Reading the interface of a minibinder against a DUF4397 protein

Our target is a DUF4397 domain-containing protein from Flammeovirgaceae: MKGLLYLISVLVISFSFSSCDDDKDFIIDPIVGTKKLTSQEVRVFLNGELLSDQILEGSGLDFSDLSIPKNTIFRFNESGAFSTLVPGEPVQLGYWELNNSRTQLILNSAHEDQVFQIHALTSKTLSLAIVEKQIIYLNGYPADLSVEVILNMN

We start from this 66-residue minibinder: MRRRRRRRRRSNRFRRFRRLMRAMLMIIQAILEAIENGEDIDPESVAALKEEAMEYLEEMEEEEEA

Co-folded model of the target and the binder:
């Protein structure tokens, strides 16, 4: 009689320890793991409106030489370490973190932070965007010129 | 010392990436200004702007290493 009651008590405690909290904690950032850069997109905005590709392509503009190498591998370790690998080049090391709202990826290396917007994050995909802006003058009027680079990874 | 040198070289890729984006802005600005003035933009002019931007990036990288 006493042995059975003790067994039931042990079972109940085991259930409590292994239940919902472990499942919640295991739902982690899908960013953790290895991602391969598959494409890179450049978008140009003038006063917040997307500039026509025909205008840019008509000039012969090609940003491929100004891009992160295709097939770059990004590894995001659960510890907060990250690395990049380009075949034939030295490995780059750093640290990663997400902001509280999980909308931004912050990459830290040396004394410099890079902040990316997360456009898409699933178990299989990561799409990061970063924007640079400049005020320019066209016929004496100020205009906001910006470039958005989108890194798509699988 | 070896750790510092390795970190500095690796961090330069992201700083270089930001500088590449600023070079893109410089090139696009020049194209937009030319279009606004009714000027033709030819591939040789775009290639020259691109080469100038790359030279600027190399110069900035040398300053970081010095």
């Amino acid at each position: 009689m006493k042995g059975l009651l003790y067994l039931i008590s042990v079972l109940v405690i085991s259930f409590s320890f292994s239940s919902c909290d472990d499942d919640k904690d295991f739902i982690i950032d899908p960013i953790v793991g290895t991602k391969k850069l598959t494409s890179q997109e450049v978008r140009v905005f003038l006063n917040g409106e997307l500039l026509s590709d025909q205008i840019l392509e008509g000039s012969g503009l090609d940003f491929s030489d100004l891009s992160i190498p295709k097939n770059t591998i990004f590894r995001f370790n659960e510890s907060g370490a990250f690395s990049t690998l380009v075949p034939g080049e030295p490995v780059q090391l750093g640290y990663w973190e997400l902001n509280n709202s999980r909308t931004q990826l912050i990459l830290n290396s040396a004394h410099e932070d890079q902040v990316f917007q997360i456009h898409a994050l699933t178990s299989k995909t990561l799409s990061l965007a970063i924007v640079e802006k400049q005020i320019i003058y066209l016929n004496g009027y100020p205009a906001d010129l910006s470039v958005e680079v989108i890194l798509n990874m699988n | 010392m070896r750790r510092r040198r390795r970190r500095r070289r690796r961090s330069n890729r992201f700083r270089r990436f930001r500088r590449l984006m600023r070079a893109m802005l410089m090139i696009i600005q020049a194209i937009l200004e030319a279009i606004e003035n009714g000027e033709d933009i030819d591939p040789e002019s775009v290639a020259a702007l691109k080469e100038e931007a790359m030279e600027y990036l190399e110069e900035m990288e040398e300053e970081e290493e010095a």

Structures and binding outcomes here all come from computation, not experiment.

The binder lays its first helix across the target's strands. Its M21, M24, L25 and I28 meet a largely hydrophobic surface that includes target F63, L145, V147 and V149, while its arginines pair with target E89, E112 and E132. The second helix rests beside the target loop around D62.

Each variant is compared with the parent sequence, the best design so far. Mutated positions are always the binder's, and the residues they touch are the target's.

R10 grazes Q92, F17 touches I68, I130 and V149, and L25 lies against E132 to Q134 and L145 to V147. Are R10D, F17Y and L25R harmful or helpful to the complex?

Result: Very harmful, by prediction. No reliable pose emerges. Putting a charge into the partly hydrophobic site of L25 is a plausible cause.

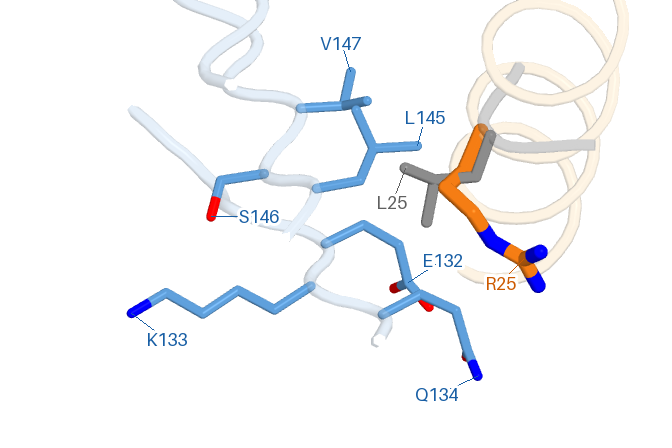
L25R near target E132, L145 and V147, with the old side chain gray, the new one orange and target residues blue. In every panel, a dashed line is a polar contact in that particular model; the text counts only contacts that most of the models share.

R15 and R22 form salt bridges with E112 and E132, and M24 touches V42, F63, L66, V147 and V149. Where does a variant with R15A, R22Q and M24V stand against the parent sequence?

Result: About level in predicted binding. A15 touches Q92, Q22 hydrogen-bonds to E132, and V24 keeps F63 and L66. Neither salt bridge seems essential.

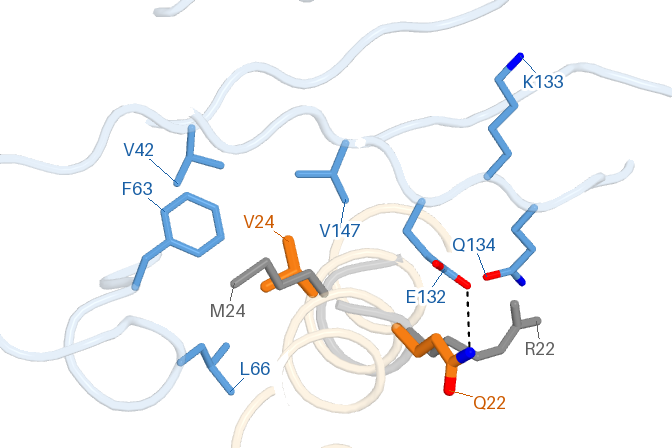
M24V and R22Q with target F63, L66 and E132.

F14 touches F82, L107 and Q114, F17 meets I68, I130 and V149, and E36 touches L138 and hydrogen-bonds to N139. Can a variant with F14L, F17I and E36A out-bind the parent sequence?

Result: Yes, it is predicted to, and it becomes the parent sequence. L14 settles against F74, F82 and T84, I17 meets F116 and I130, and A36 keeps L138. Smaller aliphatic side chains may seat the helix better, though no mutation can be credited alone.

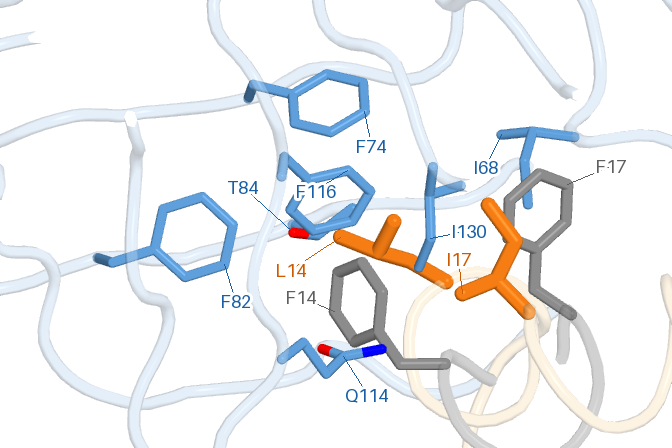
F14L and F17I with target F74, F82, F116 and I130, the old binder laid onto the new pose.

R10 brushes P90 and Q92, N12 hydrogen-bonds to the backbone of T84 and P90, and L25 sits as before. Is the effect of R10Y, N12V and L25I on affinity positive, negative or null?

Result: Negative, as modelled. Y10 reaches S109 and I25 keeps most of its neighbours, but V12 makes no lasting contact. Valine's inability to replace the amide's hydrogen bonds probably matters.

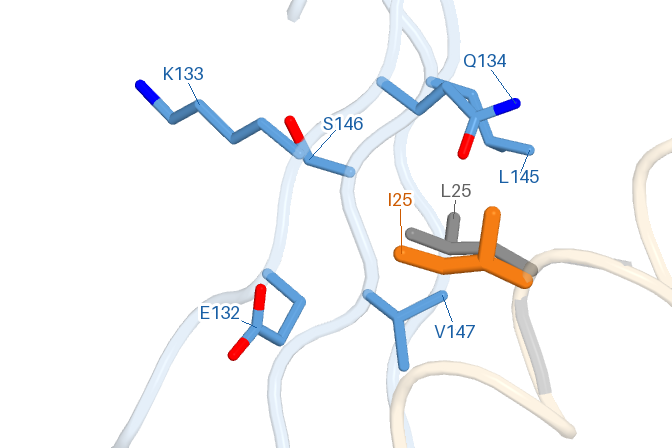
L25I with target E132, Q134, L145 and V147.

L14 touches F74, F82 and T84, E33 skims Y137 and L138, and M54 meets L66. Does a variant with L14K, E33M and M54S gain or lose affinity?

Result: It loses predicted affinity. M33 remains peripheral, S54 loses L66, and K14 only grazes E112. An aromatic pocket likely offers a poor home for lysine's charge.

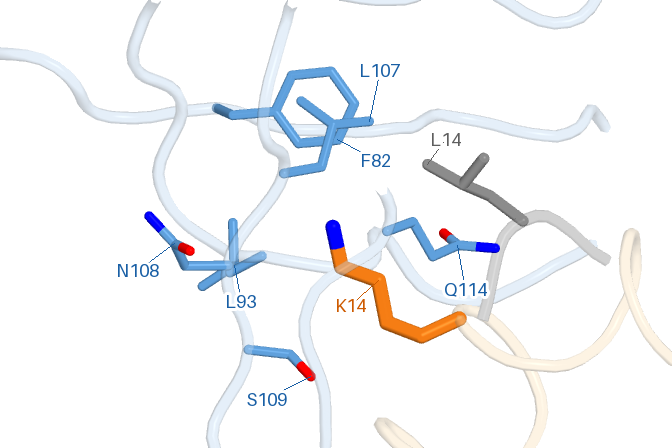
L14K with target F82, L107 and Q114, the old binder laid onto the new pose.

R10 is marginal, R18 bonds to E132 and the V131 backbone, and Q29 hydrogen-bonds to Q134 beside I136. Do R10T, R18L and Q29L harm or help?

Result: The predicted harm is large, and the model finds no dependable placement. Two polar links are removed together, so their shares cannot be separated.

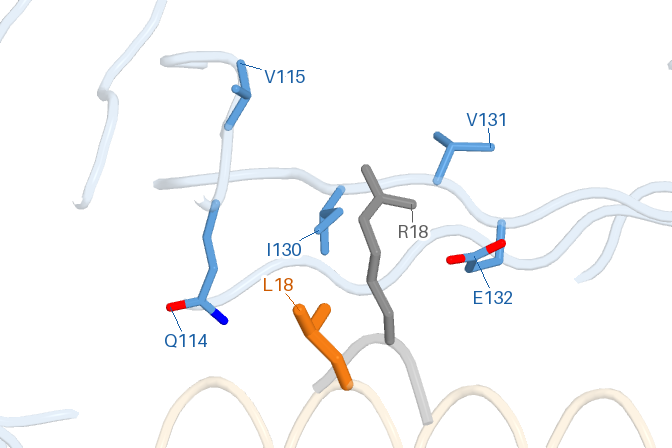
R18L with target I130, V131 and E132, the variant laid onto the earlier design's pose.

R13 bridges to E89 and hydrogen-bonds to the S67 backbone, Q29 bonds to Q134, and V46 touches S59 and L61. Where do R13Q, Q29V and V46K leave binding?

Result: Far behind the parent sequence, by computation. K46 adds backbone hydrogen bonds to G58 and S59, but Q13 trades the salt bridge for a hydrogen bond and V29 keeps only I136. Binder N12 also loses its backbone bonds, suggesting that this end has slipped.

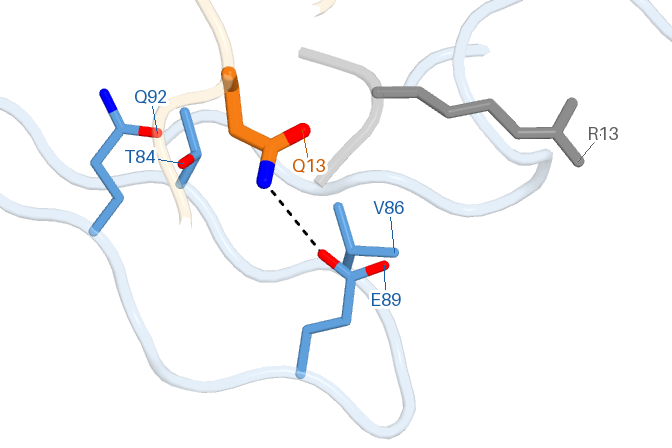
R13Q with target T84, E89 and Q92, the old binder laid onto the new pose.

M24 touches V42, F63, L66 and V149, I28 meets V44, F63 and L145, and E33 is peripheral. Can a variant with M24I, I28K and E33P bind more tightly?

Result: No, it is predicted to fall far short, and its position is uncertain. Lysine among hydrophobic residues and proline within a helix are both likely liabilities.

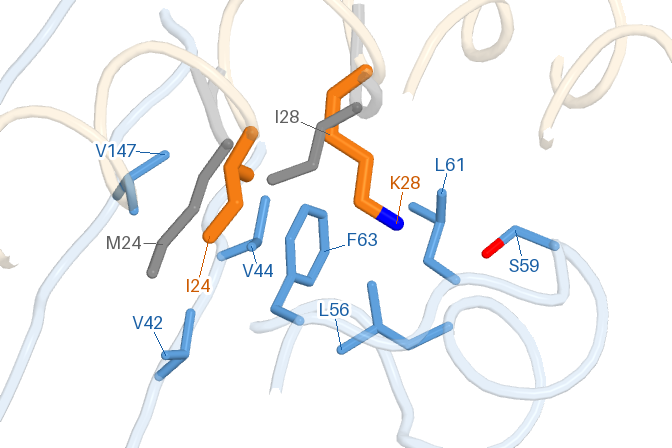
M24I and I28K with target V42, V44 and F63.

R13 holds E89 and S67, L25 covers the strands around Q134 and V147, and I41 touches S59. Is the effect of R13K, L25G and I41A positive, negative or null?

Result: Negative in the model. K13 bonds to the backbone of D65 and S67 but loses the salt bridge, while G25 and A41 hardly reach the target. Lost packing probably contributes.

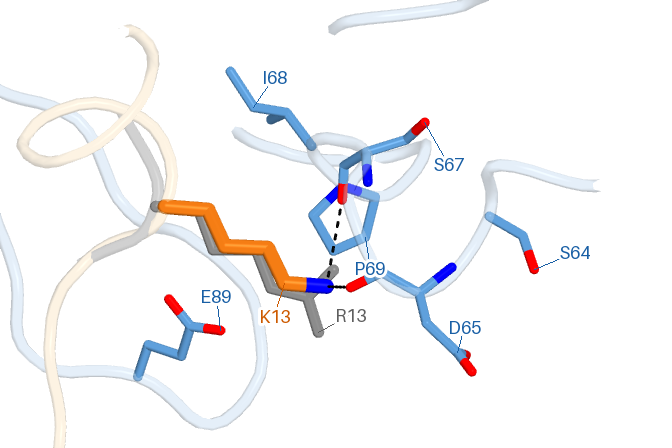
R13K with target D65, S67, I68 and E89.

Q29 bonds to Q134, K50 bonds to D65 and the D62 backbone, and M54 touches L66. Is affinity gained or lost with Q29L, K50H and M54R?

Result: Much is expected to be lost. R54 takes over the D65 salt bridge and H50 touches D65 and L66, but the hydrogen bonds to Q134 and D62 disappear, which may outweigh those additions.

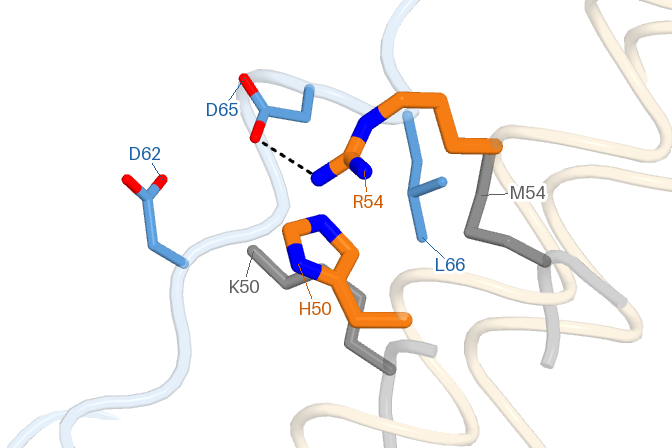
K50H and M54R with target D62, D65 and L66.

R13 pairs with E89, M24 lies against V42 and F63, and K50 holds D62 and D65. Are R13Y, M24L and K50I harmful or helpful?

Result: Strongly harmful to modelled binding. Y13 turns toward I68 and F74, L24 retains V42 and F63, and I50 touches only L61. Hydrophobic contact apparently fails to replace the polar links.

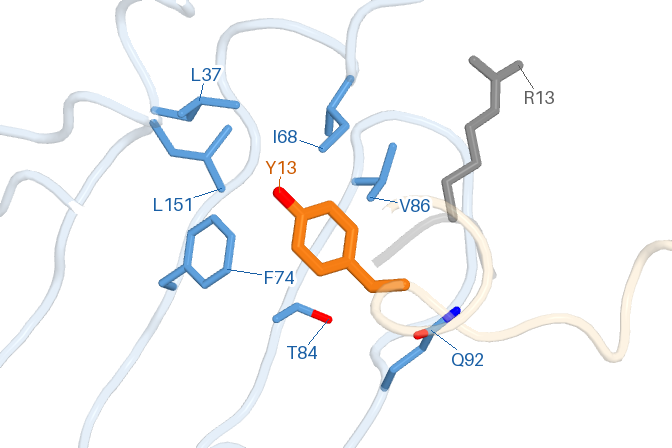
R13Y with target I68, F74 and Q92, the old binder laid onto the new pose.

A30 has no lasting contact, V46 touches S59 and L61, and K50 holds D62 and D65. Where does a variant with A30G, V46L and K50Y stand?

Result: Ahead in predicted binding, so it becomes the parent sequence. G30 stays clear of the target and L46 meets G60. Y50 rests against L61 and D62 and keeps the D62 backbone hydrogen bond that histidine and isoleucine lose. That pairing of ring and hydrogen bond may explain the gain, though it is not isolated.

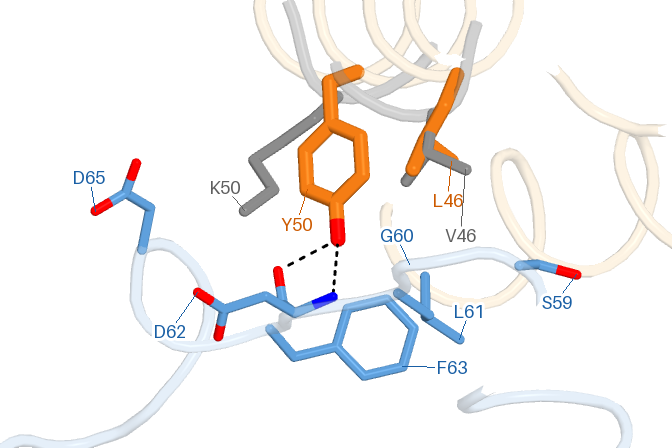
K50Y and V46L with target G60, L61 and D62.

R16 grazes E89, M21 spans I130 to E132, V147 and V149, and I28 meets V44, F63 and L145. Can a variant with R16Q, M21A and I28A out-bind the parent sequence?

Result: No, its computed binding is weaker. Q16 remains marginal, A21 keeps only E132 and V149, and A28 only V44. Alanine probably underfills these sites.

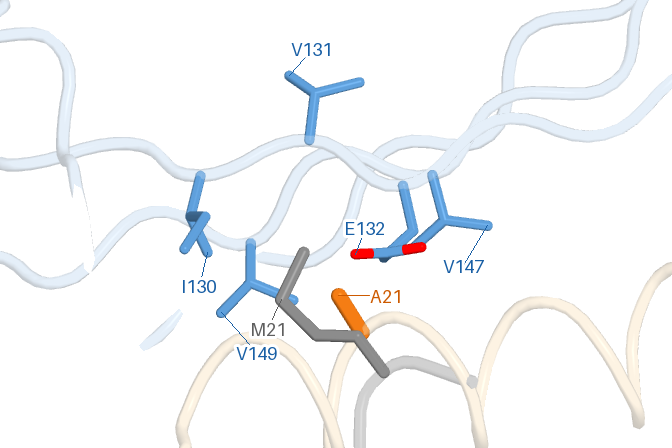
M21A with target I130, E132, V147 and V149.

N12 bonds to T84 and P90, R13 to E89 and S67, and M21 lies over I130 and V147. Is the effect of N12S, R13I and M21R positive, negative or null?

Result: Predicted to be sharply negative. R21 gains a salt bridge to E132, but S12 scarcely touches Q92, and I13 takes up F74 and T84 as binder L14 leaves them. The new hydrophobic side chain may compete for that pocket.

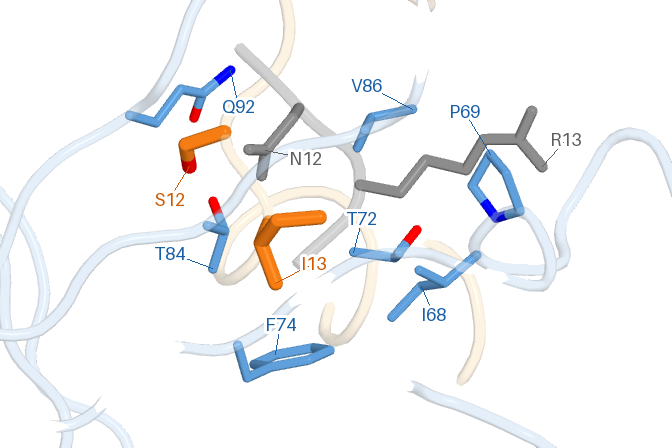
R13I and N12S with target I68, F74, T84 and Q92.

R15 bonds to Q92, R22 pairs with E132, and L25 lies between the strands carrying Q134 and V147. Do R15L, R22Y and L25Y gain or lose affinity?

Result: A large loss is predicted. L15 and Y22 make only glancing contact, while Y25 adds backbone hydrogen bonds to Q134 and L145. Binder N12 loses several partners, so the bulky ring may disturb the helix's seating.

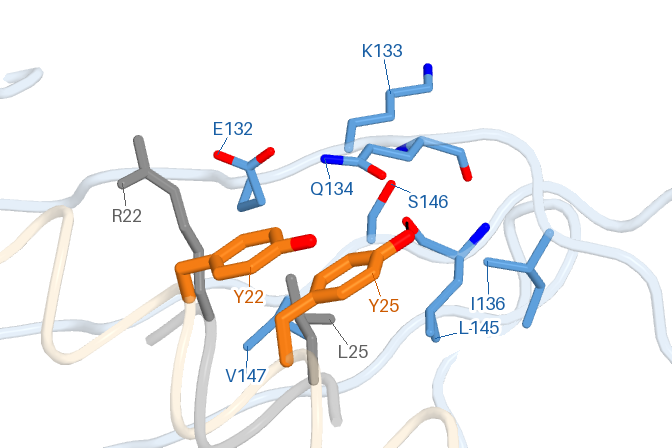
L25Y and R22Y with target E132, Q134 and L145.

N12 bonds to T84 and P90, R22 to E132, and Q29 to Q134. Do N12L, R22Y and Q29T harm or help?

Result: They harm predicted binding. T29 preserves the Q134 bond, but Y22 loses contact, L12 only brushes Q92, and binder R13 lets go of S67. Again, asparagine appears to steady this end.

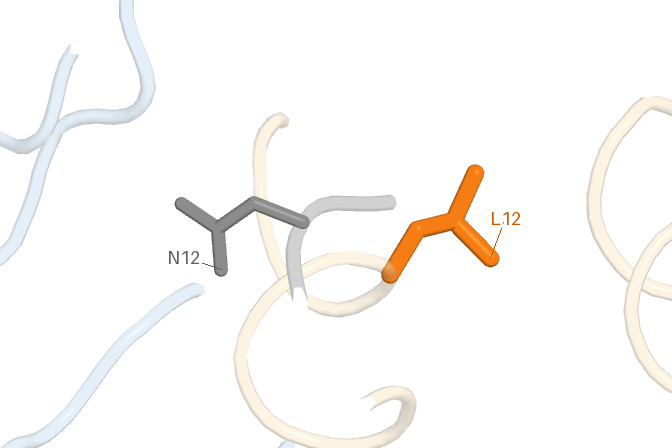
N12L, the old binder laid onto the new pose, with no target residue close enough to be drawn.

N12 holds T84 and P90, R13 holds E89 and S67, and L20 touches L66. Where does a variant with N12S, R13I and L20F stand?

Result: Far behind, by prediction. F20 adds V42, S67 and V149, but the pose shifts, S12 makes only faint contact, and I13 again occupies the site binder L14 vacates. The recurrence points toward N12S and R13I as the likely cause.

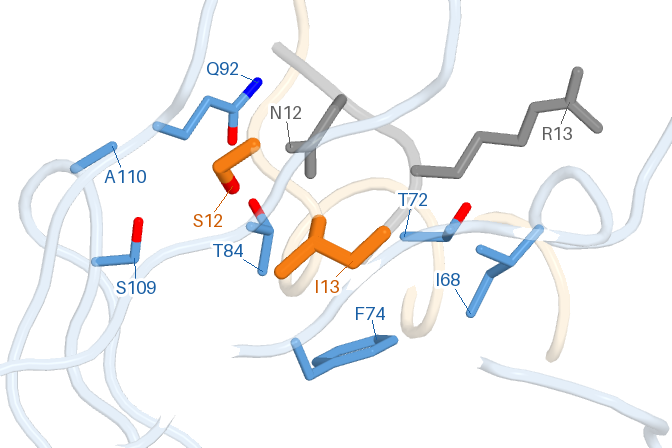
R13I and N12S with target I68, F74, T84 and Q92.

The best design carries F14L, F17I, A30G, E36A, V46L and K50Y. It has a confidently modelled interface and is predicted to bind far better than the start: MRRRRRRRRRSNRLRRIRRLMRAMLMIIQGILEAIANGEDIDPESLAALYEEAMEYLEEMEEEEEA

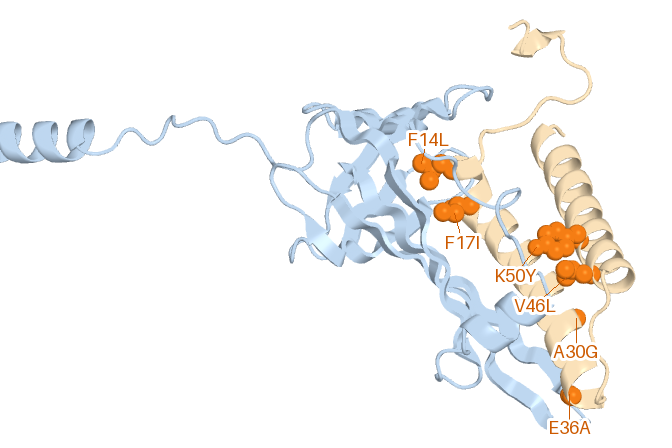
The whole final complex, target pale blue and binder pale orange, with side chains that differ from the start as orange spheres.

What does this target want? Since mutations come in groups, each preference is an inference. The predictions favor a hydrophobic stripe along the binder's first helix: L14 against target F74 and F82, I17 against F116 and I130, and M21, M24, L25 and I28 across the strands and F63. They favor polar anchors around it: binder N12 to target T84 and P90, R13 to E89, R18 to E132 and Q29 to Q134. On the second helix, they favor tyrosine at 50, bonded to the target's D62 backbone.

Binder positions 15, 22 and 24 tolerate some change. The predictions argue against charges in the hydrophobic stripe, shrinking its side chains to alanine or glycine, proline within the helix, and trading polar anchors for hydrophobic residues.